Designing a nanobody against a BrnT family toxin

The target is a BrnT family toxin: MKIKGIYWDDGNISHCQKHGVSIAEIEYVLHRVEFRIPDPFPNEPRYRTAGETAEGRYVFIVYMEYTKDDEMYLRPISTRYMHRKEIKKYEQFKKTMDKSTN

The starting nanobody, numbered sequentially along its chain: QVQLQESGGGLVQAGGSLRLSCAASGNSISDYAMGWYRQAPGKEREFVASILDEDITDYADSVKGRFTISRDNAKNTVYLQMNSLKPEDTAVYYCAVDDIFFPGRPSAVEYWGQGTQVTVSS

Structure prediction before any mutation:
Amino acid sequence: MKIKGIYWDDGNISHCQKHGVSIAEIEYVLHRVEFRIPDPFPNEPRYRTAGETAEGRYVFIVYMEYTKDDEMYLRPISTRYMHRKEIKKYEQFKKTMDKSTN
Amino acid sequence: QVQLQESGGGLVQAGGSLRLSCAASGNSISDYAMGWYRQAPGKEREFVASILDEDITDYADSVKGRFTISRDNAKNTVYLQMNSLKPEDTAVYYCAVDDIFFPGRPSAVEYWGQGTQVTVSS
Repeated sequence: MKIKGIYWDDGNISHCQKHGVSIAEIEYVLHRVEFRIPDPFPNEPRYRTAGETAEGRYVFIVYMEYTKDDEMYLRPISTRYMHRKEIKKYEQFKKTMDKSTN
Repeated sequence: QVQLQESGGGLVQAGGSLRLSCAASGNSISDYAMGWYRQAPGKEREFVASILDEDITDYADSVKGRFTISRDNAKNTVYLQMNSLKPEDTAVYYCAVDDIFFPGRPSAVEYWGQGTQVTVSS
């Protein structure tokens, strides 16, 4: 799926950076999404993903898909760096994931 | 490594309330996805509630509107406020560190607490 960009508003811009992940890091990862996992909870259509920044740090992102003027944006709602155990699981998960699915 | 200790369980009449606490040690819970699970006798552990962020909380359908998960990062403690309790809520309740990709799955839980018994009498 091709996205138009990353959507920022007053509701998410501070919150997503409060654990130290920068806007630039979030956008770098979200423009290079290799997989997404729908949240198993039906309350809101949230997705979970992860990736490496340009500097090789591992970031976890929860985001929603946001449509504006018939264009798809990603709206991050929570981000943080991953712990070592989480990175190991991510790497194992990435090796076995079929990226052809939507 | 995270160690989890639940407290606040007990015997309560139907319609009553309890607040469970889960004190964490080893690491700050602000850096983890946290959850509550329960296991009734003869049944598998089932998801009750999760908290990833104060704005990202989720509940099993059977407890929505009655139970509230919260956390106090300064006390490194997770809470489960249980209101309008029913006999069907009788179980051992476990605090857990959830998997960040697959929350709500007992098989994916990173760390379990020791459990606290909740018994709801009719």

All structures and effects on binding described here are computed, not measured.

Problem: How does the starting binder respond to Tyr32→Arg in CDR1 and Asp55→Trp in CDR2?

Solution: Predicted affinity rises, and this variant becomes the baseline. Tyr32 only grazed target Arg80, whereas Arg32 rests on target His83 and forms a salt bridge with Glu86. Asp55 hardly reached target His15, but the broad tryptophan ring covers it along with Gly11, Asn12 and Ile77. Either mutation could supply the gain.

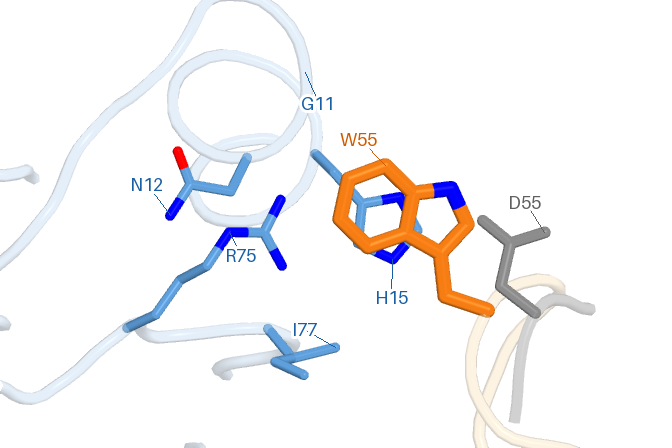
Asp55→Trp, with the old side chain gray, the new one orange, and target Gly11, Asn12, His15 and Ile77 blue. Throughout, dashed lines are the polar contacts of just the one model drawn; the text goes by what most predictions agree on, which may be fewer bonds.

Problem: What follows from Leu52→Val and Ile56→Pro in CDR2?

Solution: Predicted affinity falls sharply, and no reliable bound structure emerges. In the baseline, Leu52 skims the target while Ile56 lies against target Arg46 and Ile77. Proline may disturb that contact by constraining the backbone, though its effect cannot be separated from valine's.

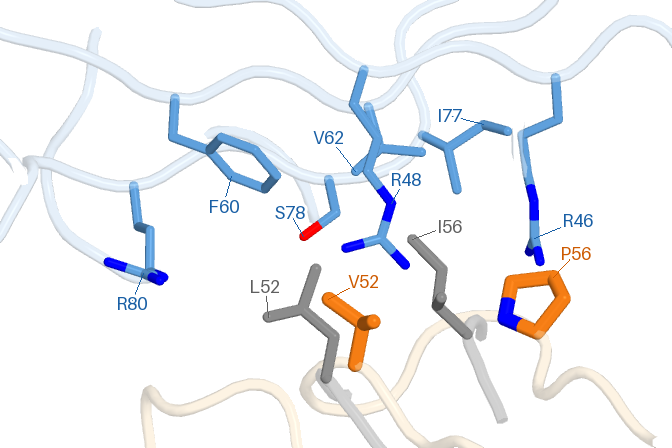
Leu52→Val and Ile56→Pro near target Arg46, Phe60, Val62 and Ile77.

Problem: How do Ser30→Glu in CDR1 and Asp53→Ser in CDR2 fare?

Solution: They come out behind in the prediction. Asp53 hydrogen-bonded to target His15 and Ser78, while the shorter serine only brushes Ser78. Binder position 30 stays peripheral, and Arg32 loses its salt bridge. The missing polar contacts are a plausible cause.

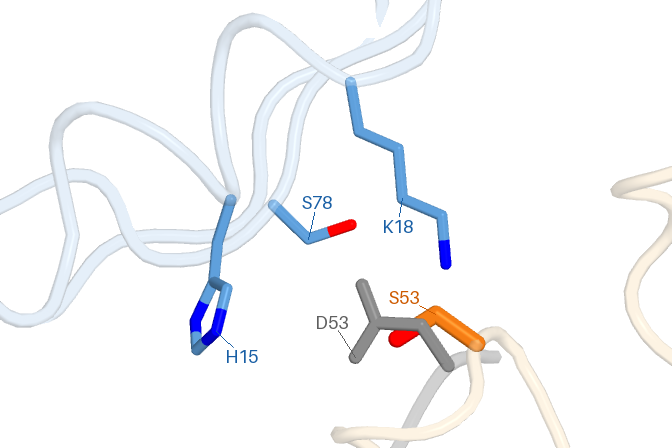
Asp53→Ser beside target His15, Lys18 and Ser78.

Problem: What do Phe101→Val and Tyr111→His do in CDR3?

Solution: Predicted affinity is about the same, so the baseline stays. Phe101 filled a largely hydrophobic target patch including Phe35, Ile37, Ala50, Phe60 and Met82, of which valine reaches only Phe60. His111 gives up a faint contact with target Lys85. New interactions elsewhere, including a salt bridge from binder Asp53 to target Arg80, may compensate.

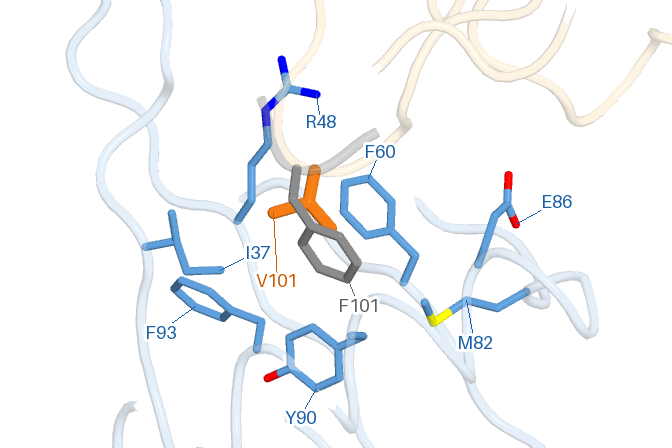
Phe101→Val among target Ile37, Phe60, Met82 and Phe93.

Problem: What if CDR2 loses negative charge through Asp53→Arg and Asp58→Asn?

Solution: The pair is computed to be unfavorable. Arg53 keeps a hydrogen bond to target Ser78 and shifts from His15 to His19. Asn58 relieves like-charge crowding near target Asp39 but exchanges a salt bridge with Arg46 for a hydrogen bond. Binder Arg32 also loses its contacts, so the new bonds may not repay the losses.

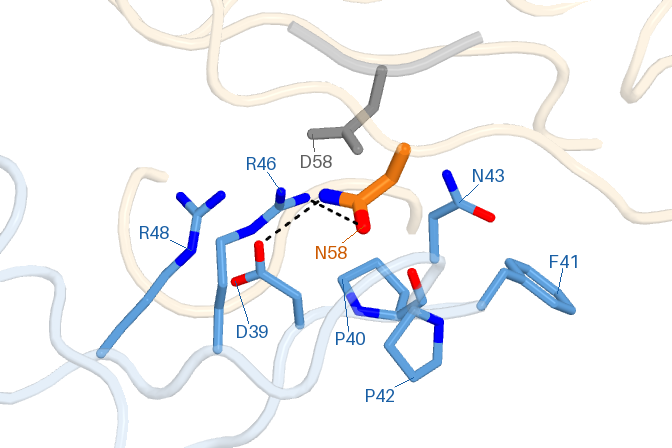
Asp58→Asn near target Asp39, Pro40, Phe41 and Arg46.

Problem: Where do Trp55→Ser, Asp58→Glu and the CDR3 mutation Ile100→Leu leave the binder?

Solution: Its predicted affinity is lower. Glu58 retains the salt bridge to target Arg46, and Leu100 reproduces the contacts with target Arg48, Phe60 and Glu86. Ser55 offers a hydrogen bond to target His15 in place of tryptophan's broad coverage, making it the likeliest cause.

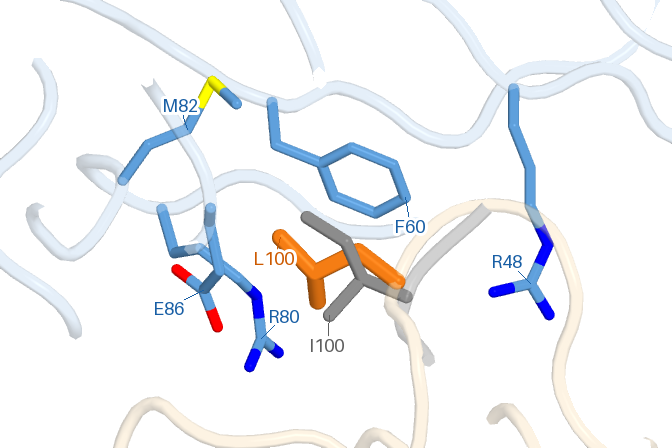
Ile100→Leu beside target Arg48, Phe60 and Glu86.

Problem: What is the effect of Asp53→Thr with Phe101→Arg?

Solution: The variant comes out far behind in the prediction, without a dependable placement on the target. Arginine would bring a charge into the hydrophobic patch, and threonine removes the carboxylate that engaged target His15 and Ser78. Both could contribute.

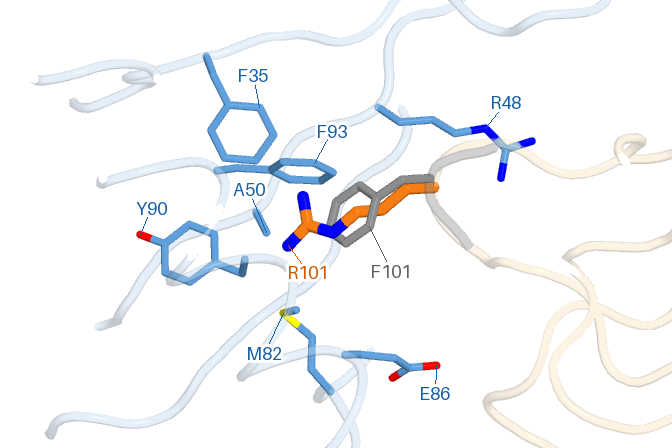
Phe101→Arg overlaid on the baseline pose, near target Phe35, Ala50, Met82 and Tyr90.

Problem: How does Ile56→Phe combine with Glu110→Arg in CDR3?

Solution: Predicted affinity is much lower. Phe56 stays against target Arg46 but trades Ile77 for Val62 and Ser78. Glu110 touched target Lys85, whereas arginine makes no lasting contact, perhaps because the positive charges repel. Binder Arg32 and Asp53 also lose polar contacts.

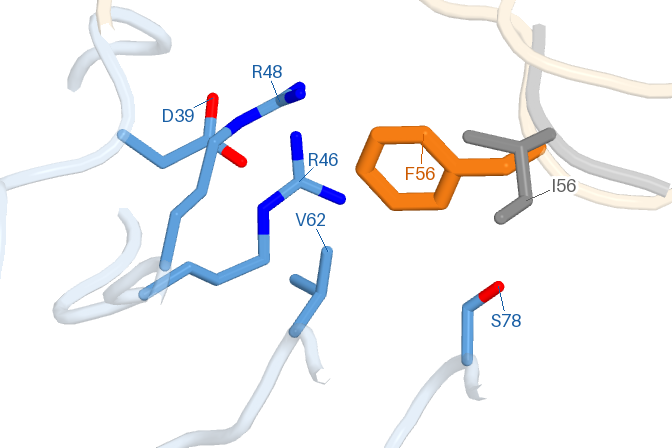
Ile56→Phe, with the baseline overlaid on the variant's pose, near target Arg46, Val62 and Ser78.

Problem: What happens with Asp99→Gln and Phe101→Ile in CDR3?

Solution: This combination is computed to be strongly unfavorable. Neutral Gln99 still touches target Lys89 but loses the salt bridge, and Ile101 reaches only target Phe60 and Tyr90. Since a variant with valine at 101 was tolerated, the lost charge may matter more than the smaller side chain.

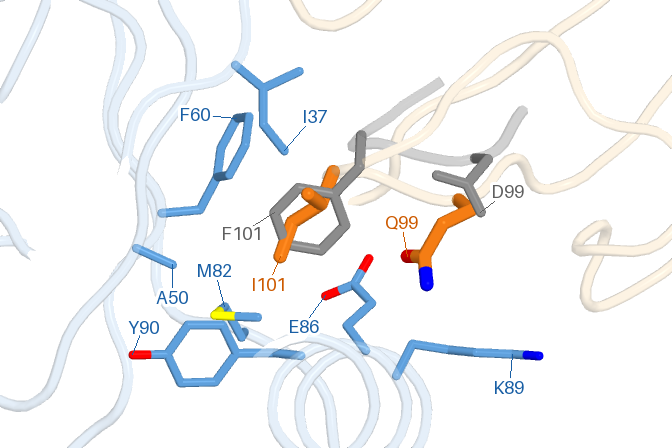
Asp99→Gln and Phe101→Ile near target Phe60, Lys89 and Tyr90.

Problem: How do Arg32→Trp, Asp53→Glu and the CDR3 mutation Phe102→Val compare with the baseline?

Solution: They come out ahead in the prediction, and all are carried forward. The longer Glu53 forms a salt bridge with target Lys18, taking over from binder Glu54, and hydrogen-bonds to target His19 and Ser78. Binder Asp31 gains a salt bridge to target Arg80. These gains may outweigh the losses: Trp32 cannot keep the salt bridge to target Glu86, and Val102 leaves target Ile37 and Phe93.

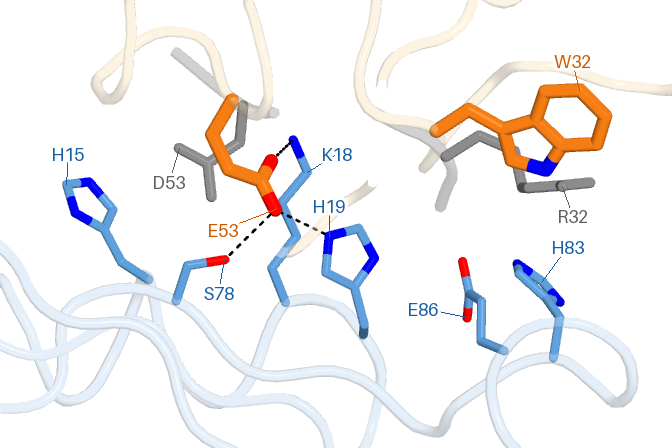
Asp53→Glu and Arg32→Trp with target Lys18, His19, Ser78, His83 and Glu86.

Problem: What comes of Phe101→His and Pro103→Ile in CDR3?

Solution: Predicted affinity falls steeply, and the binder's position becomes uncertain. Histidine is more polar than the phenylalanine it replaces in the hydrophobic patch. Pro103 nestled against target Pro40, Phe41 and Arg48, and its rigid ring may also shape the loop.

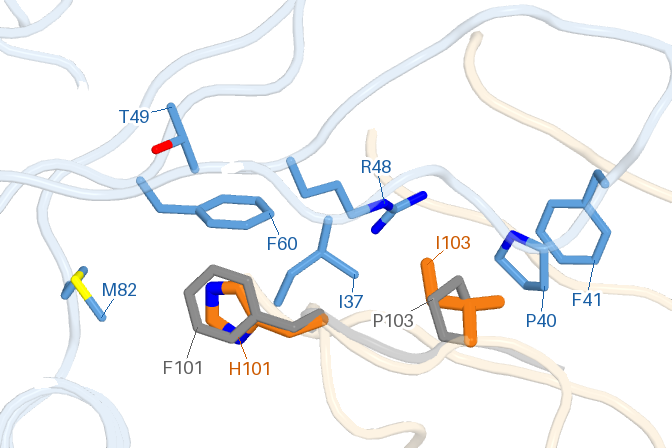
Phe101→His and Pro103→Ile overlaid on the baseline pose, near target Pro40, Phe41, Arg48 and Phe60.

Problem: Which way do Glu53→Phe and Pro103→Met move the prediction?

Solution: They bring much lower predicted affinity. Phe53 finds target Phe60 and Val62 but abandons the polar bonds to Lys18, His19 and Ser78. Met103 keeps target Arg48 while losing Pro40 and Phe41, and binder Asp31 loses contacts too. The added hydrophobic contact apparently cannot make up for this.

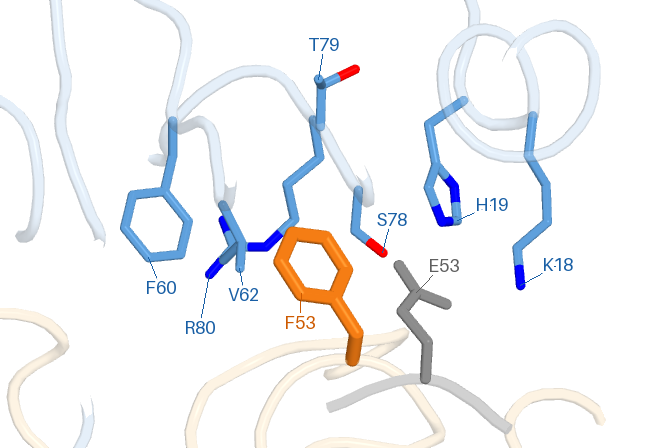
Glu53→Phe among target Lys18, His19, Phe60, Val62 and Ser78.

Problem: What about Ala33→Gly in CDR1 with Tyr111→Arg?

Solution: Predicted affinity is higher, making this the baseline. Neither new residue holds a steady contact, and tyrosine's hydrogen bond to target Lys85 disappears. Binder Phe101 gains target Tyr90, while binder Asp31 loses its salt bridge. The contacts do not clearly explain the result.

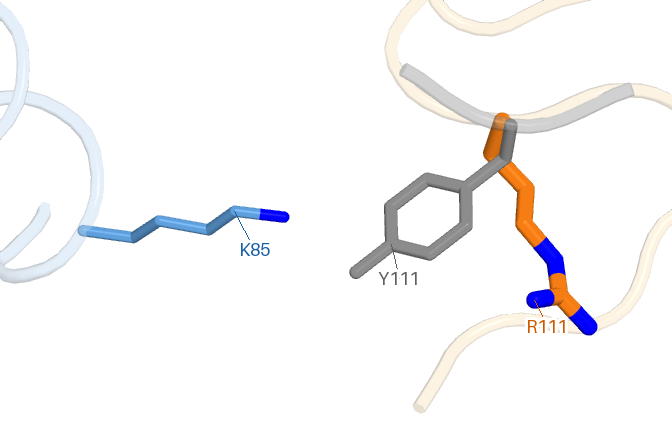
Tyr111→Arg near target Lys85.

Problem: How does the binder take Glu53→Ser, Ile56→Phe and, in CDR3, Arg105→Ala?

Solution: It comes out far behind in the prediction, with no trustworthy complex to inspect. Serine cannot keep the salt bridge to target Lys18, and phenylalanine may fit poorly where Ile56 met target Arg46, Val62 and Ile77. Binder Arg105 only grazed target Pro40, so it had little direct contact to lose.

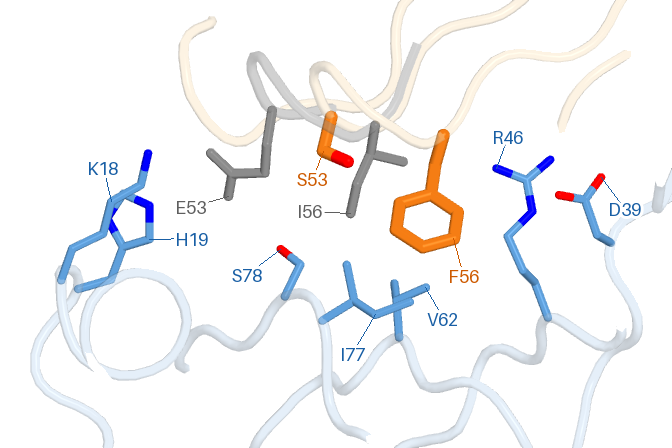
Glu53→Ser and Ile56→Phe near target Lys18, His19, Arg46 and Ile77.

Problem: What results from Ser50→Glu and Glu54→Tyr in CDR2?

Solution: There is a large fall in predicted affinity. Ser50 scarcely met target Phe41, while Glu50 forms a salt bridge with target Arg48. However, binder Glu53 loses its bridge to target Lys18, and binder Pro103 leaves target Phe41. Position 54 has no stable contact before or after. The new charge pair may come at the expense of the surrounding fit.

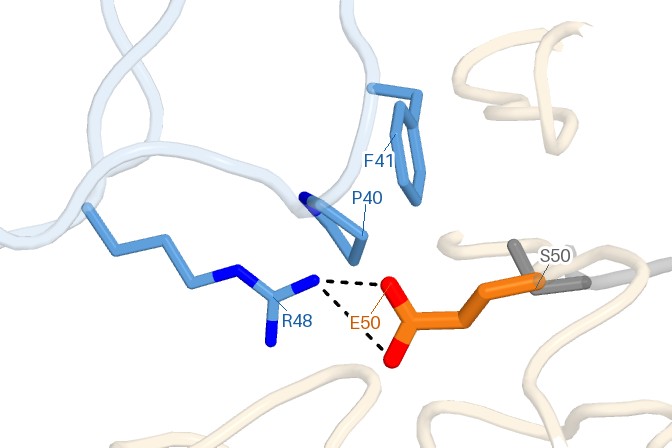
Ser50→Glu beside target Pro40, Phe41 and Arg48.

Problem: What does Glu53→Asp do alongside Phe101→Thr?

Solution: Together they are computed to be highly unfavorable. Asp53 returns to target His15 and Ser78, giving up Lys18 and His19. The small, polar Thr101 only skims target Pro40 and Phe60. Earlier baselines carried Asp53, so threonine probably accounts for much of the drop.

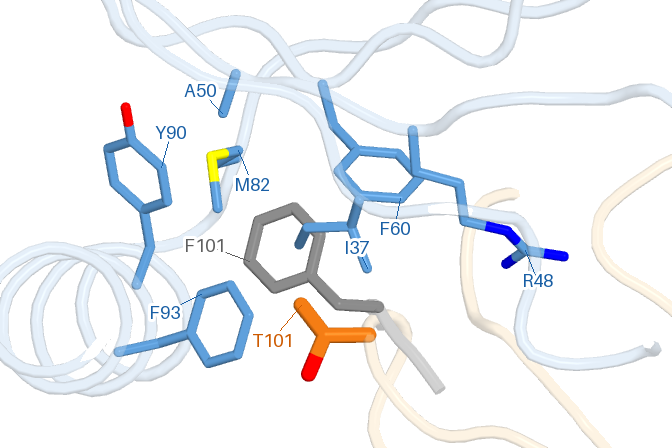
Phe101→Thr among target Ile37, Ala50, Phe60 and Tyr90.

The best design overall carries Tyr32→Trp, Ala33→Gly, Asp53→Glu, Asp55→Trp, Phe102→Val and Tyr111→Arg. It comes out far ahead of the start in the prediction, with a confidently modelled interface.

Its sequence is: QVQLQESGGGLVQAGGSLRLSCAASGNSISDWGMGWYRQAPGKEREFVASILEEWITDYADSVKGRFTISRDNAKNTVYLQMNSLKPEDTAVYYCAVDDIFVPGRPSAVERWGQGTQVTVSS

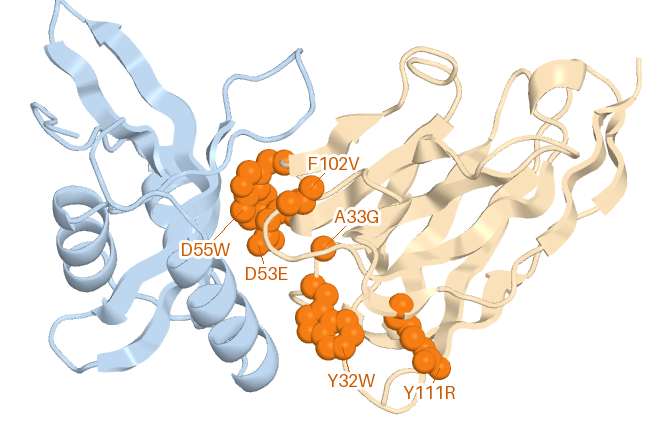
The final complex, with the target pale blue, the binder pale orange, and side chains that differ from the start as orange spheres.

Against this target, the predictions favor hydrophobic contacts flanked by acidic side chains, although mutations tested in groups leave individual roles uncertain. In CDR2, they favor glutamate at 53 to reach target Lys18, His19 and Ser78, a large aromatic at 55 over target His15, and isoleucine at 56 against target Val62 and Ile77. In CDR3, Ile100 and Phe101 cover the patch around target Phe60, and Pro103 meets target Pro40 and Phe41. Binder Asp58 pairs with target Arg46, while binder Asp99 and Glu110 engage the target's Lys85 and Lys89 region.

The predictions disfavor variants with polar or charged residues at binder position 101, proline or phenylalanine at 56, glutamate at 50, a replacement for Pro103, or no acid at 53, 58, 99 or 110. They also caution against gaining a salt bridge or aromatic contact at the cost of the surrounding network.